Substitutions in a helical minibinder against a Bacillus cereus DUF4926 protein

The target is a DUF4926 domain-containing protein from the Bacillus cereus group, and the sequence used may represent only one domain of it. The site combines a patch of strands with neighbouring loops and carries both aromatic and acidic side chains.

Target sequence: MFKIGDMVKVVRENQSGEIGEHNIDEGTIGKIVNVFVDEEFADGVCVTNFEVTFDEEPDNIYFEAGALILAE

Starting binder, 92 residues: SEEFQEKFIRNAEKRPKNQIFKAYHLVKEVPDSPETNEIKEKIKEKFKVFYKEILEKGDKLSKEELKEKAIAFLKDVLPLLVELLEVAEKEQ

Here is the predicted structure of the unmutated complex.
């Protein structure tokens, strides 16, 4: 599980694909600034998101765990 | 507030999933009151309807169609979100 402060690399688009893409190039490195585990979004819909900051992006971007790996 | 709405729509068109989660968290962060809770319930109902539709019909839509539906949903939510933030500001 990723935690706040982890450096991560984008490795694919979000796979829950129904509502759109993060549009961050694969290979881009960012830092986890927030973690939302099993958040109930609507009745019975629970979502885990990782909020990531990137140097060149004015806004933080939310990712599924499957779109990220730890960057070492 | 016009700057907020312009940025909200721009971000929705660029990354609709991202903007949906940001809107959801913004609603949760607004303090509870009789007036804000009334607006929050309207917003939660719109989220519920949207996600039910996506779960039931999403497999029949292209990624582009799903993106367009998400953008339309966000534009539908925006007036309620503005109202919520204005009420919250007034109550602080």
């Amino acid at each position: 599980m990723f935690k706040i402060g982890d450096m991560v690399k984008v490795v694919r688009e979000n796979q829950s694909g129904e509502i759109g893409e993060h549009n961050i190039d694969e290979g881009t490195i960012g830092k986890i600034v927030n973690v939302f585990v099993d958040e109930e979004f609507a009745d019975g819909v629970c979502v885990t998101n990782f909020e990531v900051t990137f140097d060149e992006e004015p806004d933080n971007i939310y990712f599924e765990a499957g779109a990220l790996i730890l960057a070492e | 507030s016009e700057e907020f709405q312009e940025k909200f729509i721009r971000n929705a068109e660029k990354r609709p999933k991202n903007q949906i989660f940001k809107a959801y968290h913004l609603v949760k962060e607004v303090p509870d009151s009789p007036e804000t809770n009334e607006i929050k319930e309207k917003i939660k109902e719109k989220f519920k309807v949207f996600y039910k539709e996506i779960l039931e019909k999403g497999d029949k839509l292209s990624k582009e169609e799903l993106k367009e539906k998400a953008i339309a949903f966000l534009k539908d939510v925006l007036p309620l979100l503005v109202e919520l933030l204005e009420v919250a500001e007034k109550e602080q």

The target's strands contribute Phe36, Glu39, Glu40, Phe41, Val47, Asn49, Ile61 and Tyr62, and its loops contribute Asn14, Glu18 to Ile24 and Glu57 to Asn60. All structures here are predicted, and every outcome is inferred from them without any measurement. Each mutant is made from, and compared with, the best design so far, called the parent. Substitutions are always in the binder.

1. With Pro16Leu, Lys17Asn and Lys22Val, all in helix 2, the mutant scores far below the parent and is dropped. In the parent, Pro16 grazes target Ile19 and Gly20, and Lys17 rests against them. Lys22 lies on target Tyr62 and hydrogen-bonds to the Asn60 backbone, which valine's side chain cannot do. The mutant cannot be placed reliably on the target, so its contacts offer no explanation.

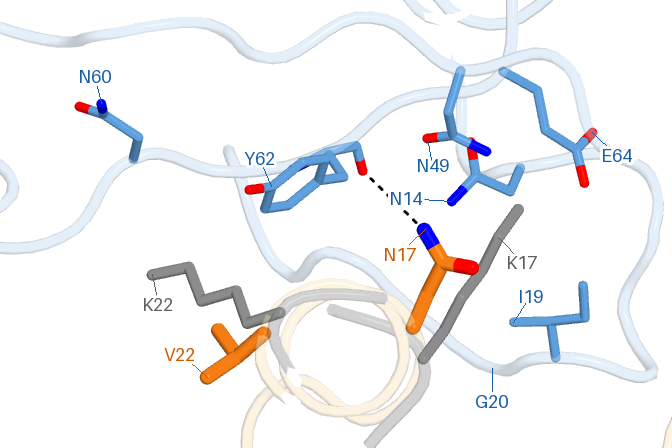
Lys17Asn and Lys22Val near target Ile19, Gly20, Asn60 and Tyr62, with old side chains in gray, new ones in orange and target residues in blue. Dashes in these pictures mark polar contacts in a single prediction; the discussion ignores those that don't recur across predictions.

2. Lys14His in helix 1 and His25Ile in helix 2 leave the modelled interface about level, and the parent is retained. His14 keeps the backbone hydrogen bond to target Asn23 and adds packing there. Ile25 still touches target Phe36 but gives up the histidine's hydrogen bonds to Glu39 and Tyr62. New contacts from binder Phe21 and Tyr24 to target Glu39 may offset this.

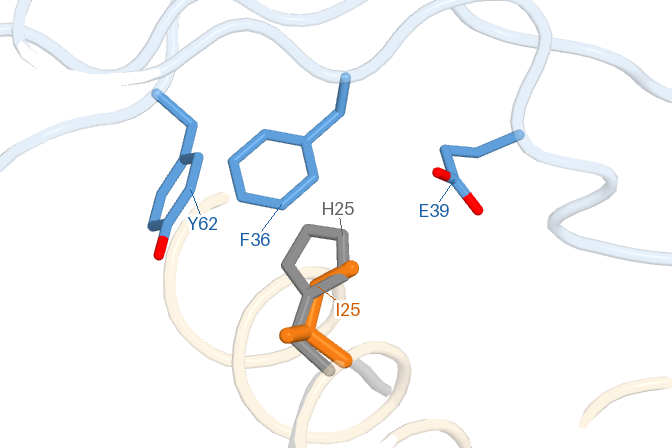
His25Ile beside target Phe36, Glu39 and Tyr62.

3. Lys22Glu, paired with Ala70Met in helix 4, makes the binder less likely to bind, by the model, and is discarded. Ala70 only brushes target Ile19 in the parent, and the mutant has no dependable pose. Glutamate cannot donate the lysine's hydrogen bond to the target Asn60 backbone and may be repelled by Asp59, although the methionine could also be responsible.

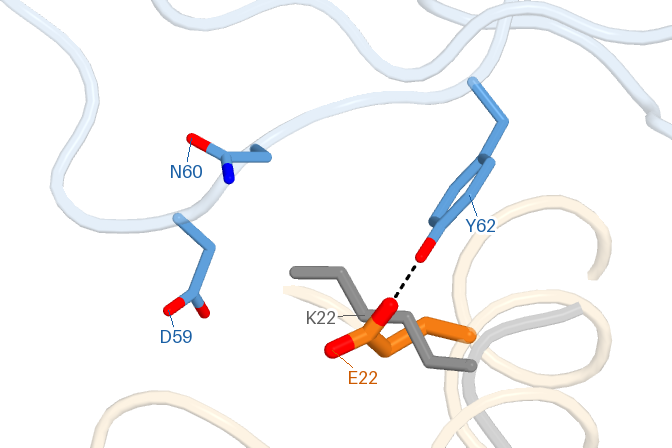
Lys22Glu near target Asp59, Asn60 and Tyr62.

4. The mutant carrying Phe21Lys in helix 2 and Phe47Glu in helix 3 scores about the same as the parent, which stays. Phe21 sits on target Phe41, Val47, Asn49 and Tyr62. Lysine keeps most of this packing and adds a salt bridge to Glu39 and a hydrogen bond to Asn49. These gains plausibly balance the loss of contact between target Phe41 and binder positions 24 and 47.

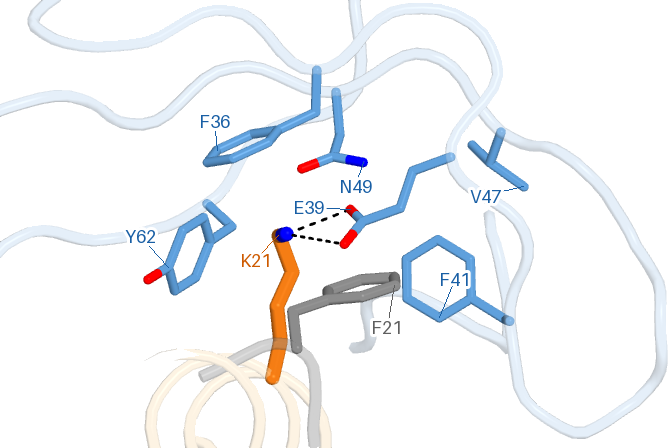
Phe21Lys among target Phe36, Glu39, Phe41, Val47, Asn49 and Tyr62.

5. With His25Phe alone, the modelled interface improves, and the mutant becomes the parent. The ring loses the hydrogen bonds to target Glu39 and Tyr62, but it packs against Glu39 and Phe41 as well as Phe36 and Tyr62. Wider coverage of this aromatic patch probably outweighs the loss. Elsewhere, binder Lys17 gains a hydrogen bond to target Asn49.

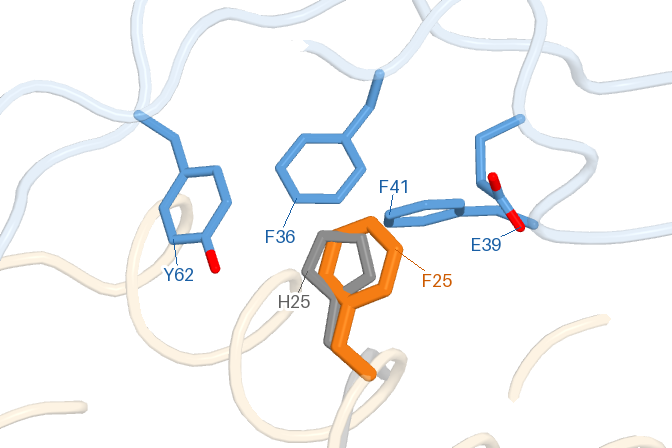
His25Phe with target Phe36, Glu39, Phe41 and Tyr62.

6. Glu2Lys in helix 1 and Lys17Phe together score above the parent and are carried forward. Position 2 has no lasting target contact with either residue. Lys17 had packed on target Ile19, hydrogen-bonded to Asn49 and formed a salt bridge with Glu64, whereas Phe17 merely skims Glu18 to Gly20. These local changes do not explain the gain. It may come from a shift in the pose, which brings binder Lys7 onto target Pro58 and gives binder Lys14 and Asn18 backbone hydrogen bonds with target Asn23 and Ile19, respectively.

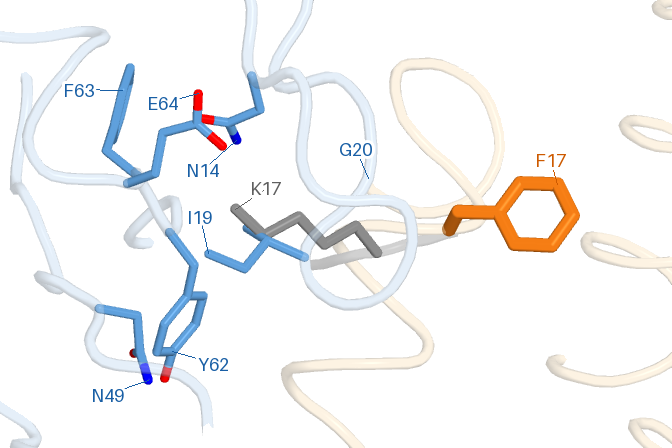
Lys17Phe near target Ile19, Gly20, Asn49 and Glu64.

7. When Arg10Tyr in helix 1 is combined with Phe21Tyr, the modelled interface deteriorates sharply, and neither is kept. Tyr10 packs on target Pro58, which the arginine had hardly reached. Tyr21 gains a hydrogen bond to target Asn49 but leaves Glu18. Binder Asn18 also loses its bond to the target Gly20 backbone, and binder Phe25 leaves target Phe41. The larger residues may disturb the seating of helix 2, but their effects cannot be separated.

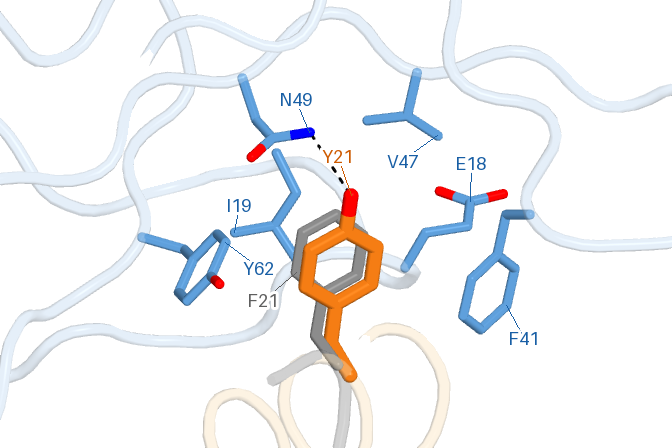
Phe21Tyr among target Glu18, Ile19, Phe41, Asn49 and Tyr62.

8. Phe25Lys, with Leu55Glu in helix 3, gives a binder more likely to bind, by the model, and this is the new parent. In the shifted pose, Phe25 had touched only target Glu39 and Phe41. Lys25 packs against Phe36, Glu39 and Tyr62, forms a salt bridge with Glu39 and hydrogen-bonds to Asn49. Its long carbon chain and charged tip appear to suit a patch that is both aromatic and acidic. Position 55 stays clear of the target, though an indirect contribution is not excluded.

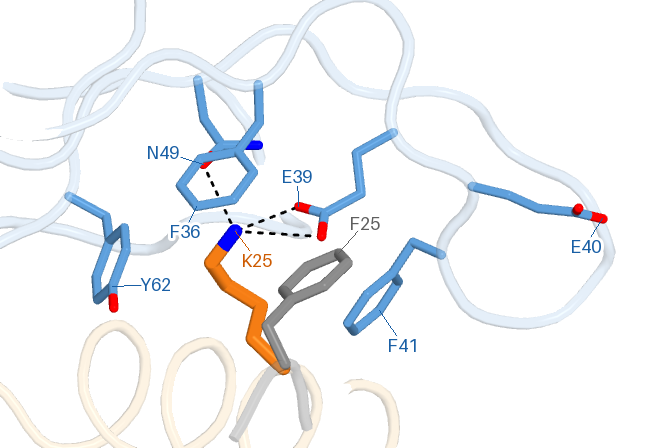
Phe25Lys with target Phe36, Glu39, Phe41, Asn49 and Tyr62.

9. Asn11Arg in helix 1 and the reversion Lys25Phe score far below the parent and are set aside. Arg11 adds a salt bridge to the asparagine's packing on target Asp59, but binder Lys7 and Arg10 come away from target Pro58. Phe25 retains only packing on target Glu39, without the lysine's polar bonds or aromatic contacts. Either change could account for the decline.

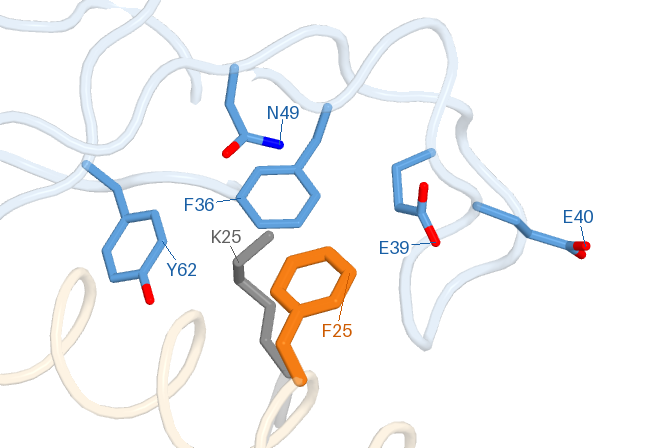
Lys25Phe near target Phe36, Glu39, Asn49 and Tyr62.

10. Under Lys14Ser, Lys22Glu and Lys25Leu, the modelled interface deteriorates, so the parent stands. The three lysines had formed salt bridges with target Glu57, Asp59 and Glu39, respectively, and all are lost. Ser14 keeps the backbone bond to target Asn23, Glu22 hydrogen-bonds to Tyr62, and Leu25 packs on Phe36 and Tyr62. Poorer charge pairing with the acidic surface is a likely cause.

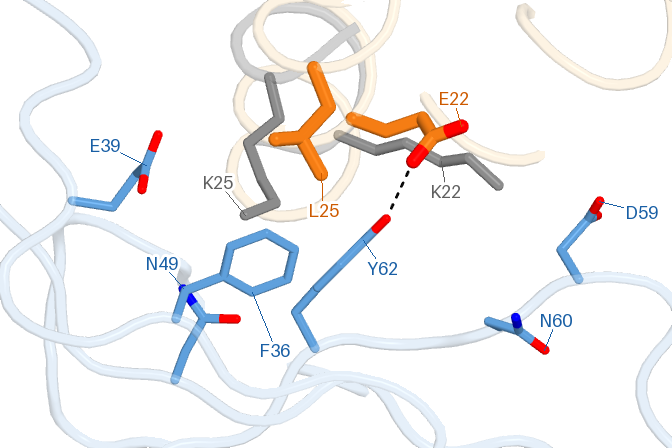
Lys25Leu and Lys22Glu with target Phe36, Glu39, Asn49, Asp59 and Tyr62.

11. Asn11Arg on its own leaves the binder much less likely to bind, by the model, and is not adopted. Arg11 again forms a salt bridge with target Asp59, as does binder Arg10. However, binder Lys7 and Arg10 again leave target Pro58, and binder Lys14 loses its backbone bond to target Asn23. The long arginine may displace helix 1 from these loops. Since this substitution is so costly alone, mutant 9 says little about Lys25Phe.

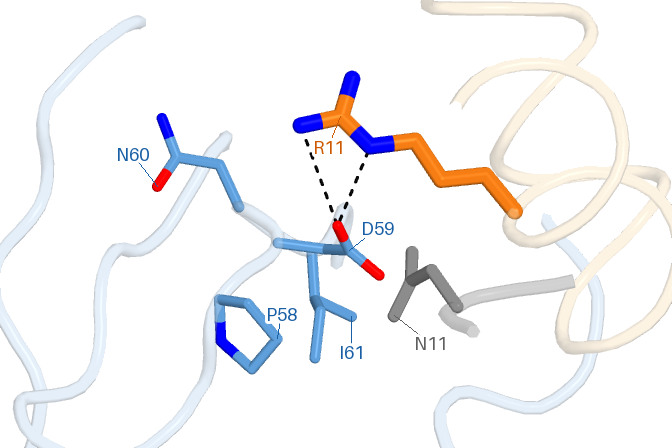
Asn11Arg beside target Pro58, Asp59, Asn60 and Ile61.

12. Lys7Met in helix 1 and Lys25Tyr produce a large deterioration of the modelled interface and are dropped. Met7 keeps the packing on target Pro58 and extends it to Asp59. Tyr25 lies on target Glu39 and Phe41 and hydrogen-bonds to the Glu40 backbone, but it loses Phe36, Tyr62, the Glu39 salt bridge and the Asn49 bond. These losses make position 25 the likelier cause, although it is not tested alone.

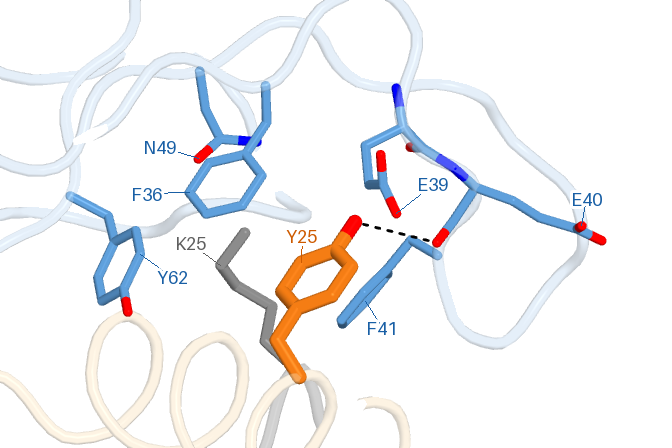
Lys25Tyr among target Phe36, Glu39, Glu40, Phe41, Asn49 and Tyr62.

13. For Arg10Gln, Lys22Met and Lys28Glu, the last also in helix 2, the modelled interface is essentially unchanged, and the parent remains. Gln10 and Met22 preserve packing on target Pro58 and Tyr62, respectively, though Met22 loses the Asp59 salt bridge. Glu28 gives up the lysine's bonds to target Glu39 and the Glu40 backbone, and binder Glu29 now sits near the like-charged Glu39. The contacts do not explain why this costs so little, but these salt bridges appear dispensable here.

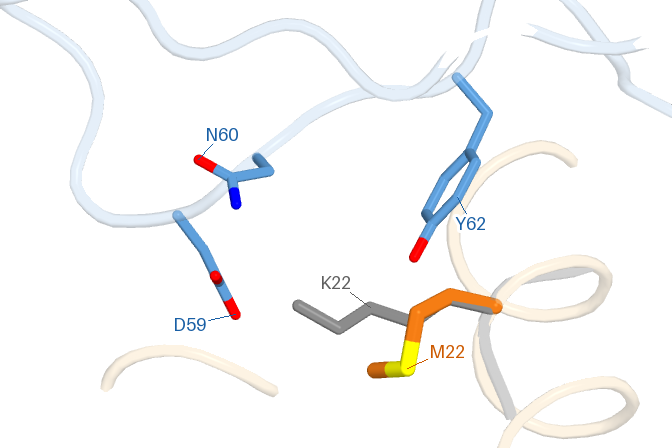
Lys22Met near target Asp59, Asn60 and Tyr62.

14. Tyr24Lys and Glu29Met in helix 2, with Lys52Asn in helix 3, score above the parent, and all three are carried forward. Lys24 keeps the tyrosine's packing on target Phe41 and adds a salt bridge to Glu18, while binder Lys25 and Lys28 also settle onto target Phe41. Glu29 had grazed target Phe36, but neither Met29 nor position 52 makes steady contact. Lys24 offers the most direct explanation, and removing a negative charge at position 29 may also help.

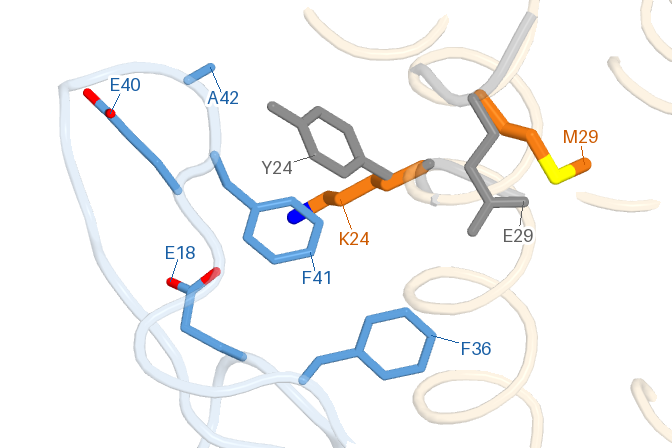
Tyr24Lys and Glu29Met with target Glu18, Phe36 and Phe41.

15. Phe21Leu plus Lys24Gly is less likely to bind than the parent, by the model, and is discarded. Leu21 still reaches target Ile19 and Tyr62 but no longer Glu18, Phe41 or Asn49. Gly24 has no side chain to replace the lysine's contacts with target Glu18 and Phe41. Reduced coverage of the site probably contributes, and glycine also tends to destabilize helices.

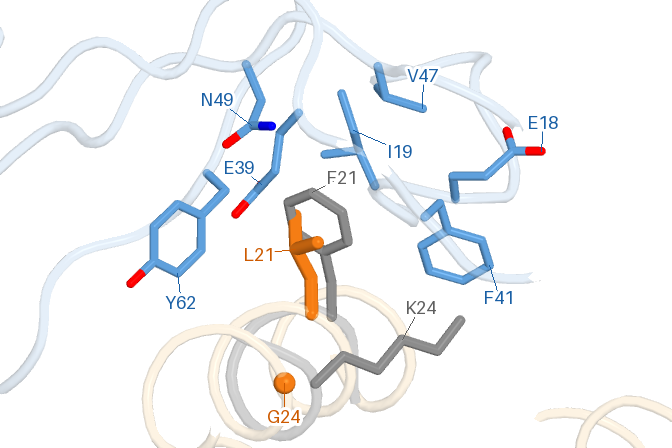
Phe21Leu and Lys24Gly near target Glu18, Ile19, Phe41, Asn49 and Tyr62.

16. With Lys14Glu and Arg15Glu, where helix 1 meets the following loop, the modelled interface deteriorates greatly, and the parent is kept. Both original residues form salt bridges with target Glu57, and Arg15 also hydrogen-bonds to the His22 backbone and packs on His22 and Ile61. In the mutant, Glu14 lies near target Glu57 and Glu15 near target Glu21. The resulting repulsion probably outweighs a new hydrogen bond from Glu15 to target Asn23.

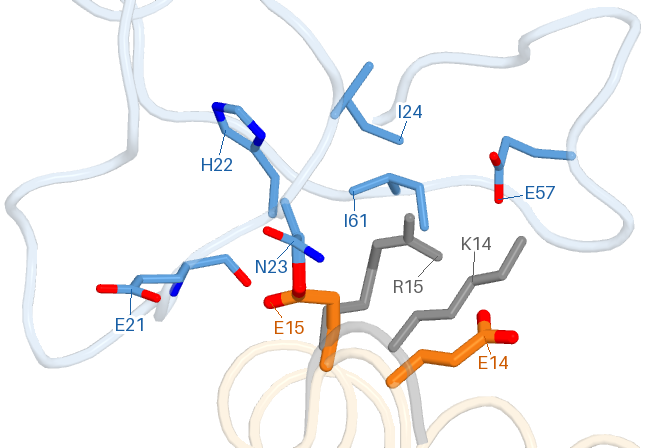
Arg15Glu and Lys14Glu beside target Glu21, His22, Asn23, Glu57 and Ile61.

17. Arg15Leu and Phe17Tyr score far below the parent and are not retained. Tyr17, like the phenylalanine, only brushes target Ile19 and Gly20. Leu15 packs on target His22 and Asn23 but loses the Glu57 salt bridge, the His22 backbone bond and the Ile61 contact. Helix 1 also loses its packing on target Pro58 and Asp59. Together with mutant 16, this suggests that Arg15 anchors the binder to the loops, although it is never replaced alone.

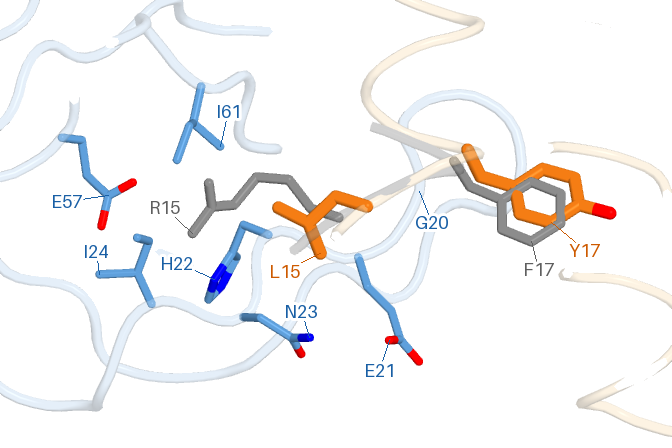
Arg15Leu and Phe17Tyr with target Gly20, His22, Asn23, Glu57 and Ile61.

The best design overall is mutant 14, which scores far above the start and has a confidently predicted interface. Its net substitutions are Glu2Lys, Lys17Phe, Tyr24Lys, His25Lys, Glu29Met, Lys52Asn and Leu55Glu.

Final binder: SKEFQEKFIRNAEKRPFNQIFKAKKLVKMVPDSPETNEIKEKIKEKFKVFYNEIEEKGDKLSKEELKEKAIAFLKDVLPLLVELLEVAEKEQ

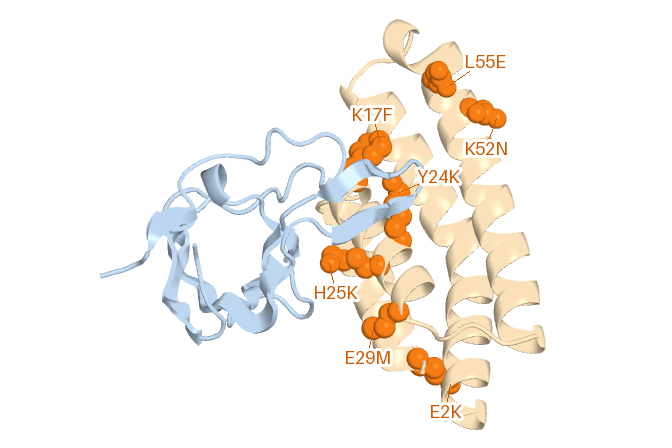
The whole final complex, with the target in pale blue, the binder in pale orange and the side chains that differ from the start as orange spheres.

For this target, the predictions favor a binder whose helix 2 combines nonpolar packing with positive charge. Position 21 is best served by broad contact, which phenylalanine makes with target Glu18, Ile19, Phe41, Asn49 and Tyr62, although lysine is tolerated in an early parent. Lysines at positions 24 and 25 lie against the target's aromatic rings while pairing with Glu18 and Glu39, respectively. Binder Asn18 hydrogen-bonds to the target backbone at Gly20 and Tyr62. Position 22 appears to suit a long side chain on target Tyr62, either lysine or methionine, and the charge of Lys28 seems less important.

At the loops, the predictions favor binder Lys14 and Arg15 facing target Glu57, a compact Asn11 against target Asp59, and positions 7 and 10 resting on target Pro58. They clearly disfavor arginine at position 11, so an added salt bridge is not in itself a gain. On the weaker evidence of combined substitutions, they also disfavor replacing Arg15, placing glutamate at position 14 or 22, placing tyrosine at position 21 or 25, and shortening the side chains at positions 21 and 24.